# Designing a minibinder for a Schizosaccharomyces high-mobility group protein

A surface rich in lysine and arginine poses an awkward chemical problem. Its long, flexible side chains offer salt bridges, but water competes for each one, and any nonpolar patches have to be reached between the charges. The target here, a high-mobility group non-histone chromatin protein from Schizosaccharomyces, presented such a surface: a basic N-terminal stretch followed by helices bearing exposed hydrophobic side chains.

Target sequence: MPRAPKSSKKKDPNAPKRNMSAFMFFSIANREKVKTENPDASFGAIGSLLGKKWKELTGDKRAPYEERAREDKDRYERERSDYDNKIINDAKKNAEKEESEEKND

Starting minibinder, 93 residues: QDPLKPALGVMIVYDEDDEDKPNALFQSPPDPDLDPKVGEVEIENGVITLYDYDTNEEYEYDLSDYSVESGEDYYNDDGDDPVRFSTLTLYYN

Computed backbone of the complex, before any changes:
């Protein structure tokens, strides 16, 4: 790690990974081609080219990326709901455990 | 001034449903022969934090330690799925 960290207690390794957009899936799939076609382009210039290519892509050519993004959003929504319910259920279970433990000892 | 060596390239892709931690494509350092890592990014108090979805590792860069180049902001609203992203390149001082 290059420098002193700030506490990042917001990151829970069990929290679901957020869904990605169609443009993210497009960018992942097409970045190498754009880099090959533009070998002198900077990192930022490659990003701008991907944006331009996405704008030019219409209809059936966008559809696979849009479907992948829709599937990933469905995945995220399910995982987020399960995660939220687990947090609620763990809180209830801990409260119930504290209430009943004195009987066992 | 000496040519600066890049330390990090990141494309920050905003999601209109949740903008607290946008998605990121990033390389540290930029390498034309490798695909970028995919994950999440947060910028807070002058620190950029990157999370790699594949390895579950987190990387922090204190922006005061680098020369920061902002690329152009991109916005395209041509339908139901608008695209908005920014790019940053960090250079070693």
């Amino acid at each position: 790690m290059p420098r002193a960290p700030k506490s990042s207690k917001k990151k829970d390794p069990n929290a679901p990974k957020r869904n990605m957009s169609a443009f993210m899936f497009f960018s992942i799939a097409n970045r190498e081609k754009v880099k090959t076609e533009n070998p002198d382009a900077s990192f930022g210039a490659i990003g701008s080219l991907l944006g331009k290519k996405w704008k030019e892509l219409t209809g059936d050519k966008r559809a696979p990326y849009e479907e992948r993004a829709r599937e990933d959003k469905d995945r995220y929504e399910r995982e987020r709901s399960d995660y939220d319910n687990k947090i609620i259920n763990d809180a209830k279970k801990n409260a119930e455990k504290e209430e009943s433990e004195e009987k066992n000892d | 001034q000496d040519p600066l060596k890049p330390a990090l390239g990141v494309m920050i892709v905003y999601d209109e449903d949740d903008e607290d931690k946008p998605n990121a494509l990033f390389q540290s350092p930029p390498d034309p022969d490798l695909d970028p890592k995919v994950g999440e990014v947060e910028i807070e108090n002058g620190v950029i934090t990157l999370y790699d979805y594949d390895t579950n590792e987190e990387y922090e860069y204190d922006l005061s330690d680098y020369s920061v180049e902002s690329g152009e902001d991109y916005y395209n609203d041509d339908g139901d799925d608008p695209v908005r992203f920014s790019t940053l390149t960090l250079y070693y001082n």

Every structure and binding outcome below was predicted, and none was measured. A script chose the replacements and made each mutant from the best design so far, called the template. Target residues are labelled as such, and all others belong to the binder.

1. For Q27->E and L34->W, the model expected binding to hold. On strand 2, E27 turned glancing contacts into salt bridges with target R31 and K35 and packing against target F43. Loop residue 34, however, lost its backbone hydrogen bond to target K35. Gain and loss may have cancelled, and the starting design remained the template.

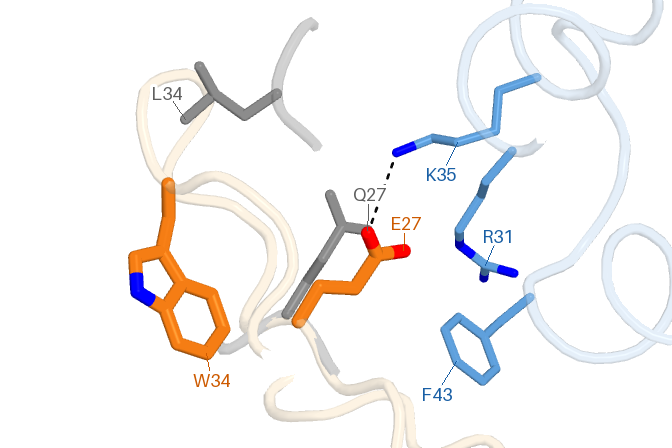
Q27->E and L34->W near target R31, K35 and F43, with old side chains gray, new ones orange and target residues blue. In every panel, a dashed line is a polar contact in that particular model; only those that persist from model to model count as bonds in the text.

2. Compared with the template, G9->S, K21->N and P30->G gave better predicted binding. S9 on strand 1 rested against target F43, which glycine had only grazed. N21 removed a positive charge near target K10, K11 and R18, plausibly easing repulsion, while position 30 stayed out of contact. N23 also gained a hydrogen bond to the backbone of target N19. All three replacements were carried forward.

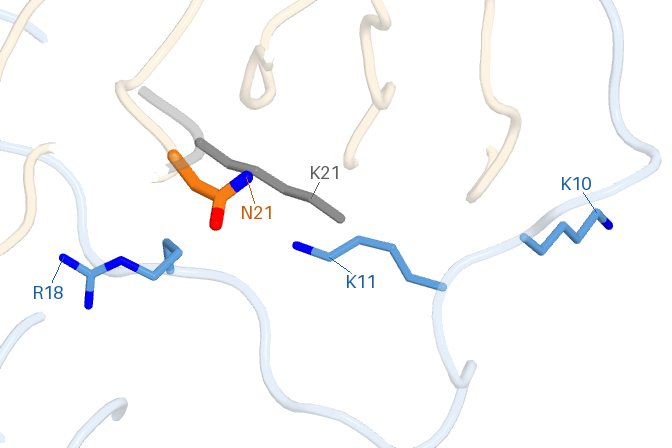
K21->N beside target K10, K11 and R18.

3. P36->A, S86->V and Y92->D were probably neutral, according to the model. Alanine lay against target R31 as proline had, suggesting that this loop contact did not need the ring. Positions 86 and 92 had no lasting contact before or after. The template stood.

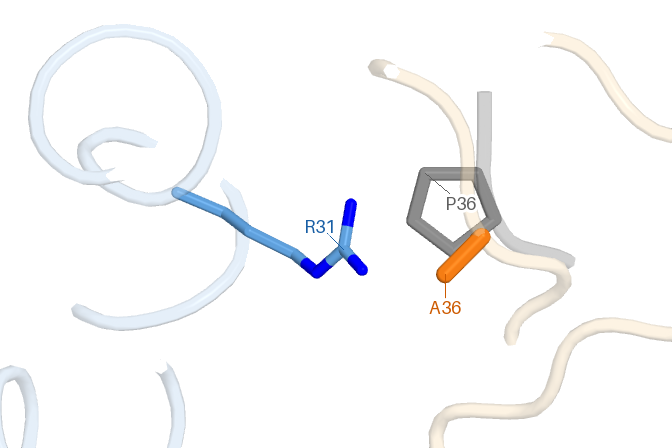
P36->A beside target R31.

4. With M11->T, L34->D and E40->Q, engagement of the target was predicted to be severely impaired. M11 on strand 1 had spanned target F23 and F43, packing that the shorter threonine lost. D34 put a negative charge beside target E32, and Q40 reduced a salt bridge with target K11 to a hydrogen bond. The binder also shifted. Any of these could have hurt, and the mutant was dropped.

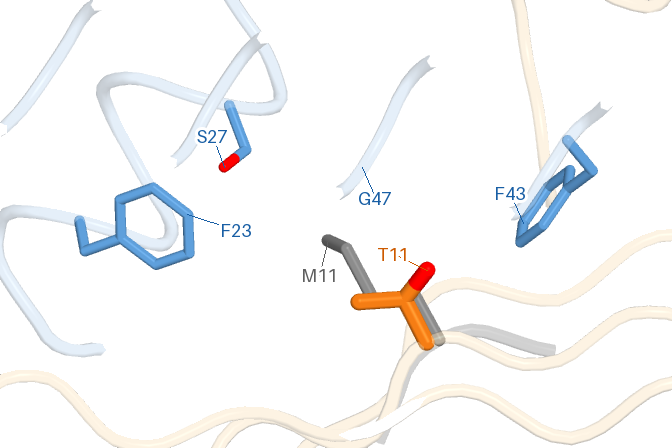
M11->T among target F23, S27, F43 and G47.

5. In the V13->W, N76->H mutant, modelled recognition was far poorer than in the template. Tryptophan on strand 1 still touched target F23 and M24, but N23 and V38 came away from target M20, perhaps displaced by its bulk. H76 also lost asparagine's contact with target K55. Neither replacement was kept.

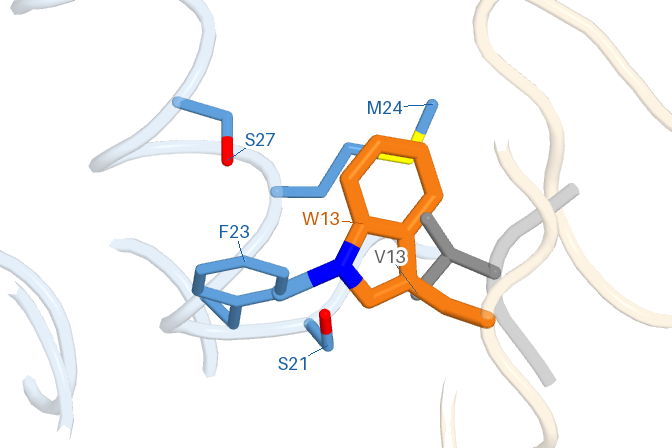
V13->W among target S21, F23, M24 and S27.

6. For N23->Q and D81->S, the model expected little change in binding. Q23 on strand 2 kept the hydrogen bond to the backbone of target N19 but stopped packing against target M20 and M24. S81 exchanged a like-charge encounter with target E66 for a hydrogen bond, possibly compensating. The template was unchanged.

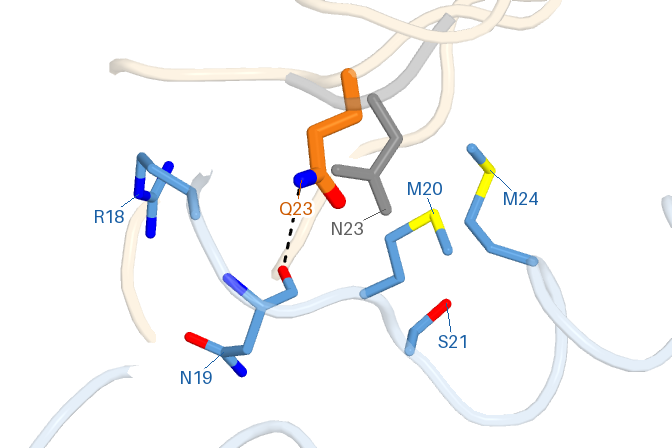
N23->Q near target R18, N19, M20, S21 and M24.

7. Set against the template, N21->R, L25->Y and N76->R came out worse in prediction. Y25 on strand 2 extended leucine's contact with target R31 to target M24 and F43. But R21 brought positive charge close to target K11, and R76 only brushed target K55, where asparagine had packed. Repulsion may have outweighed the added packing, and the set was discarded.

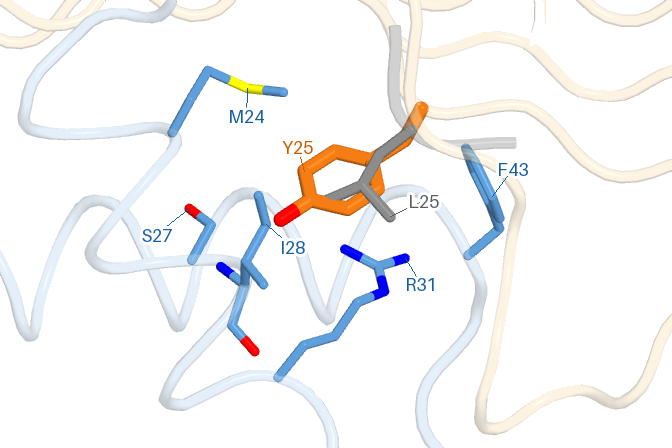
L25->Y among target M24, S27, I28, R31 and F43.

8. V10->I with P32->G was modelled as a probably neutral change. Either side chain at position 10 merely skimmed target F43. G32 gave up a backbone hydrogen bond to target K35, which therefore seemed dispensable here. The template stayed.

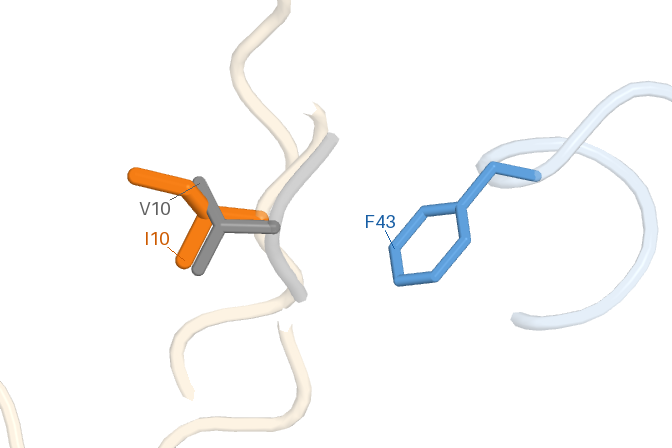
V10->I beside target F43.

9. With Y53->F, D62->I and Y66->D, predicted engagement was preserved. Lacking the hydroxyl, loop residue F53 lost a hydrogen bond to the backbone of target R18, but it held on to target K17 and reached target M20 as the binder shifted, perhaps a fair exchange. Positions 62 and 66 lost only faint contact with target R3. Nothing was carried forward.

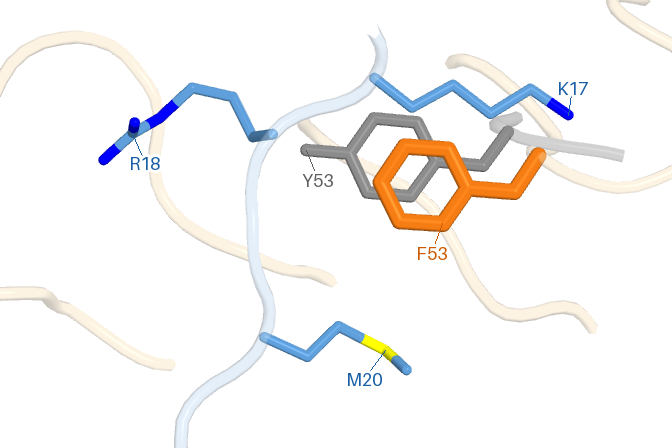
Y53->F near target K17, R18 and M20.

10. The binder with D33->A, F85->G and Y92->R was expected to bind less avidly than the template. F85 on strand 7 had covered target F23 and G47, and glycine left nothing in its place. Because positions 33 and 92 had little or no contact to lose, the missing ring was the likeliest cause. The mutant was set aside.

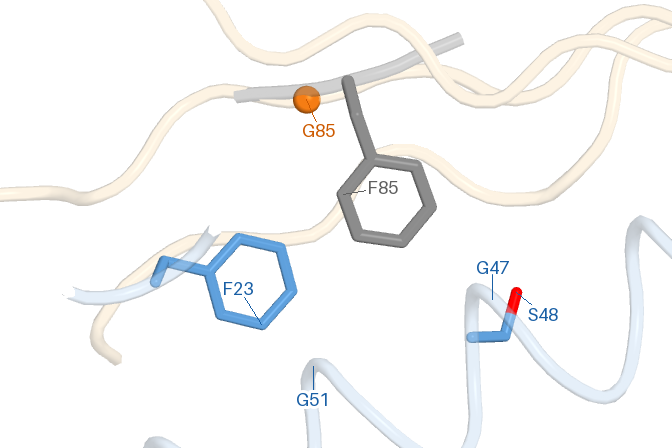
F85->G near target F23, G47, S48 and G51.

11. In the G71->L, N93->Q mutant, computed recognition improved over the template. L71 on strand 6 reached target G44, where the absence of a side chain leaves the helix backbone open to packing. The binder shifted, with D73 and Y75 forming hydrogen bonds to target S48 while Y74 and N76 released target G51 and K55. Position 93 made no steady contact, so leucine seemed the likelier contributor, though it was not tested alone. Both replacements entered the template.

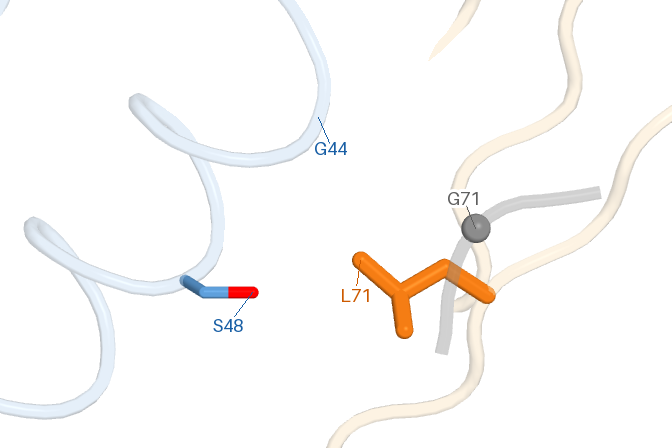
G71->L beside target G44 and S48.

12. For D18->S, S28->L and P36->A, the model expected binding to rise. Their own contacts did not explain this: S18 lost a salt bridge to target R18, position 28 remained off the interface, and A36 met target R31 as before. Nearby, though, D20 gained contacts with target R18 and Y76, and N21 formed a backbone hydrogen bond to target R18, suggesting a better-seated loop. This mutant became the template.

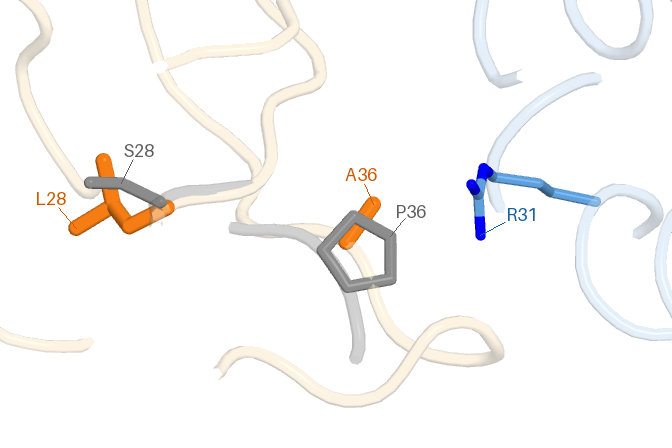
P36->A and S28->L, shown with target R31.

13. Relative to that template, M11->I, Y51->Q and E58->S were predicted to bind worse. Branched isoleucine kept target F43 but lost target F23, suggesting, as threonine had, that methionine's reach mattered. Q51 still lay against target K11, whereas S58 lost target K10, another possible cost. None was retained.

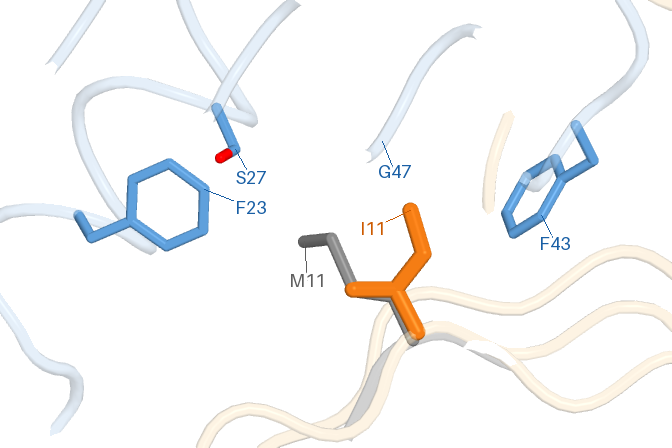
M11->I among target F23, S27, F43 and G47.

14. N21->Q, F26->L and Y53->F probably made a much worse binder, in the model's estimate. Q21 and F53 each lost hydrogen bonding to target R18, and L26 lost a marginal touch on target F43. Since Y53->F had been tolerated in mutant 9, the cause may have been the combined loosening around target R18, or one of the other replacements. The template stood.

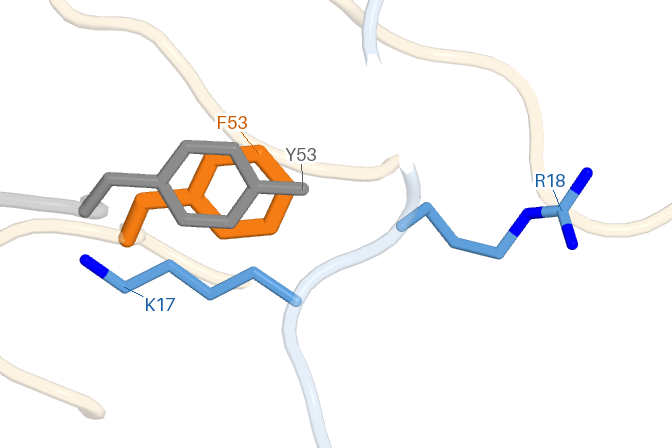
Y53->F beside target K17 and R18.

15. When the binder took on L34->I, E58->Y and Y75->D, its modelled engagement was impaired. Y58 added packing and a hydrogen bond at target K11. However, I34 lost leucine's hold on target R31, E32 and K35, and D75 touched only target K55, where tyrosine had also engaged target S48, G51 and K52. The losses along the helices apparently dominated, and the mutant was dropped.

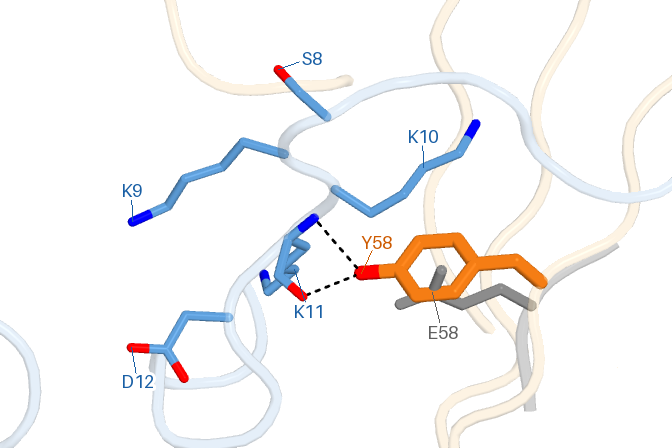
E58->Y alongside target S8, K9, K10, K11 and D12.

16. The mutant with V13->I, E40->R and F85->W was predicted to bind less avidly than the template. Reversing the charge at position 40 on strand 3 removed the salt bridge to target K11 and the contacts with target R18, a plausible cause. The hydrophobic changes looked milder: I13 added target M24, while W85 kept target F23 and G51 but lost target G47. The set was not kept.

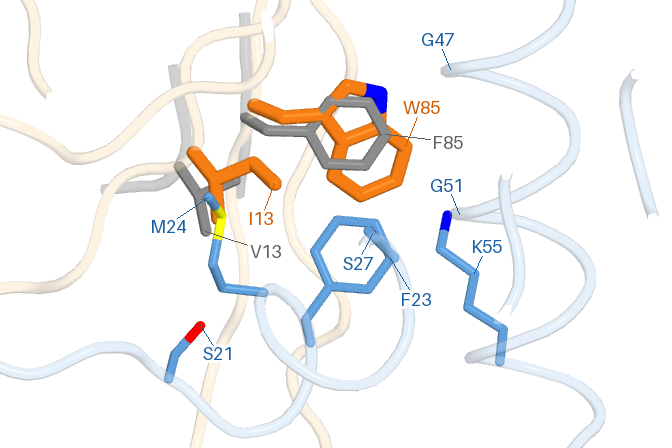
F85->W and V13->I among target S21, F23, M24, S27, G47, G51 and K55.

17. In the A24->W, V38->Y, Y61->L mutant, predicted recognition was far poorer. Loop residue Y38 added target M24 to its contact with target I28, while W24 and L61 had no stable target partner. The binder shifted, separating M11 from target F23, and D15 and D20 from target R18. Added bulk or altered packing within the binder may have unseated it. The template remained.

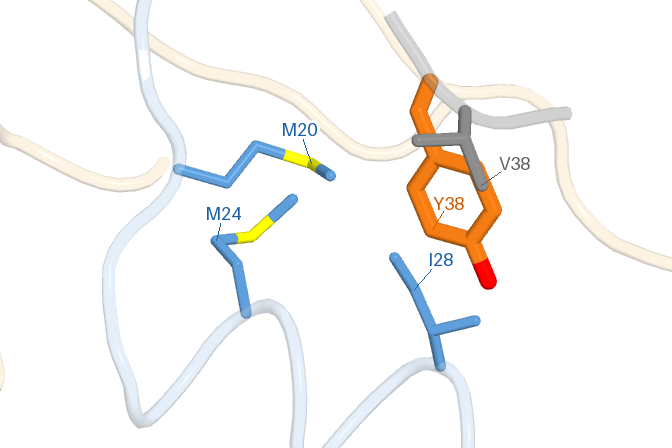
V38->Y near target M20, M24 and I28.

18. For V10->M, D73->L and Y92->D, the model expected binding to fall. Leucine could not replace the hydrogen bond from D73 to target S48, and neighbouring L71 left target G44. M10 still only grazed target F43, and Y92->D had been tolerated in mutant 3, so suspicion fell mainly on position 73. These replacements were discarded.

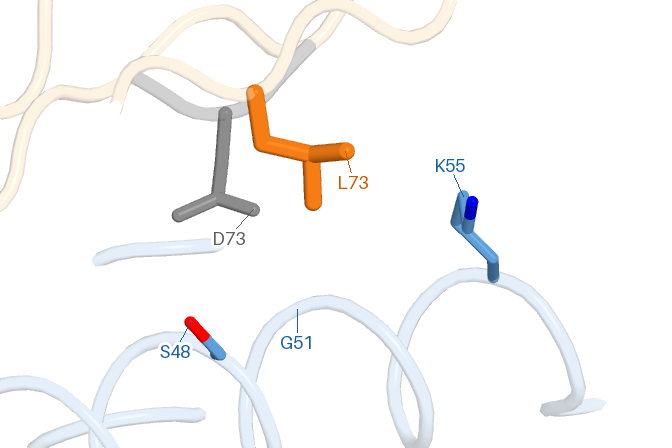
D73->L near target S48, G51 and K55.

The best design overall was mutant 12, carrying G9->S, D18->S, K21->N, S28->L, P30->G, P36->A, G71->L and N93->Q. Its predicted binding was far better than that of the starting design, and its interface was modelled with confidence.

Final sequence: QDPLKPALSVMIVYDEDSEDNPNALFQLPGDPDLDAKVGEVEIENGVITLYDYDTNEEYEYDLSDYSVESLEDYYNDDGDDPVRFSTLTLYYQ

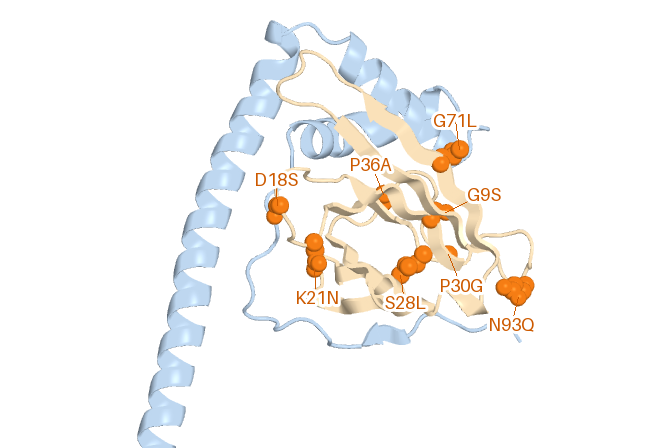
The final complex, with the target pale blue, the binder pale orange and side chains that differ from the start as orange spheres.

What did this target want from a binder? Replacements always came in groups, so lessons about single positions remain inferences. The predictions favored a hydrophobic centre over target F23 and F43, with long, flexible M11, compact V13 and aromatic F85, and small S9 alongside. Along the target helix from G44 to K55, they favored leucine at 71, a hydrogen-bonding aspartate at 73 and a broad tyrosine at 75. L34 held target R31, E32 and K35 in the final design, although an earlier template had tolerated tryptophan there alongside Q27->E.

Facing the basic stretch around target K11 and R18, the predictions favored acidic D15, D20 and E40, supported by hydrogen bonds from N21 and Y53. They disfavored mutants that placed positive charge at 21 or 40, shortened the side chain at 11, removed the ring at 75 or 85, made 73 nonpolar, or put large aromatics at 13, 24 and 38. Extra contacts from a bigger side chain were no guarantee of better predicted binding when others were lost in exchange.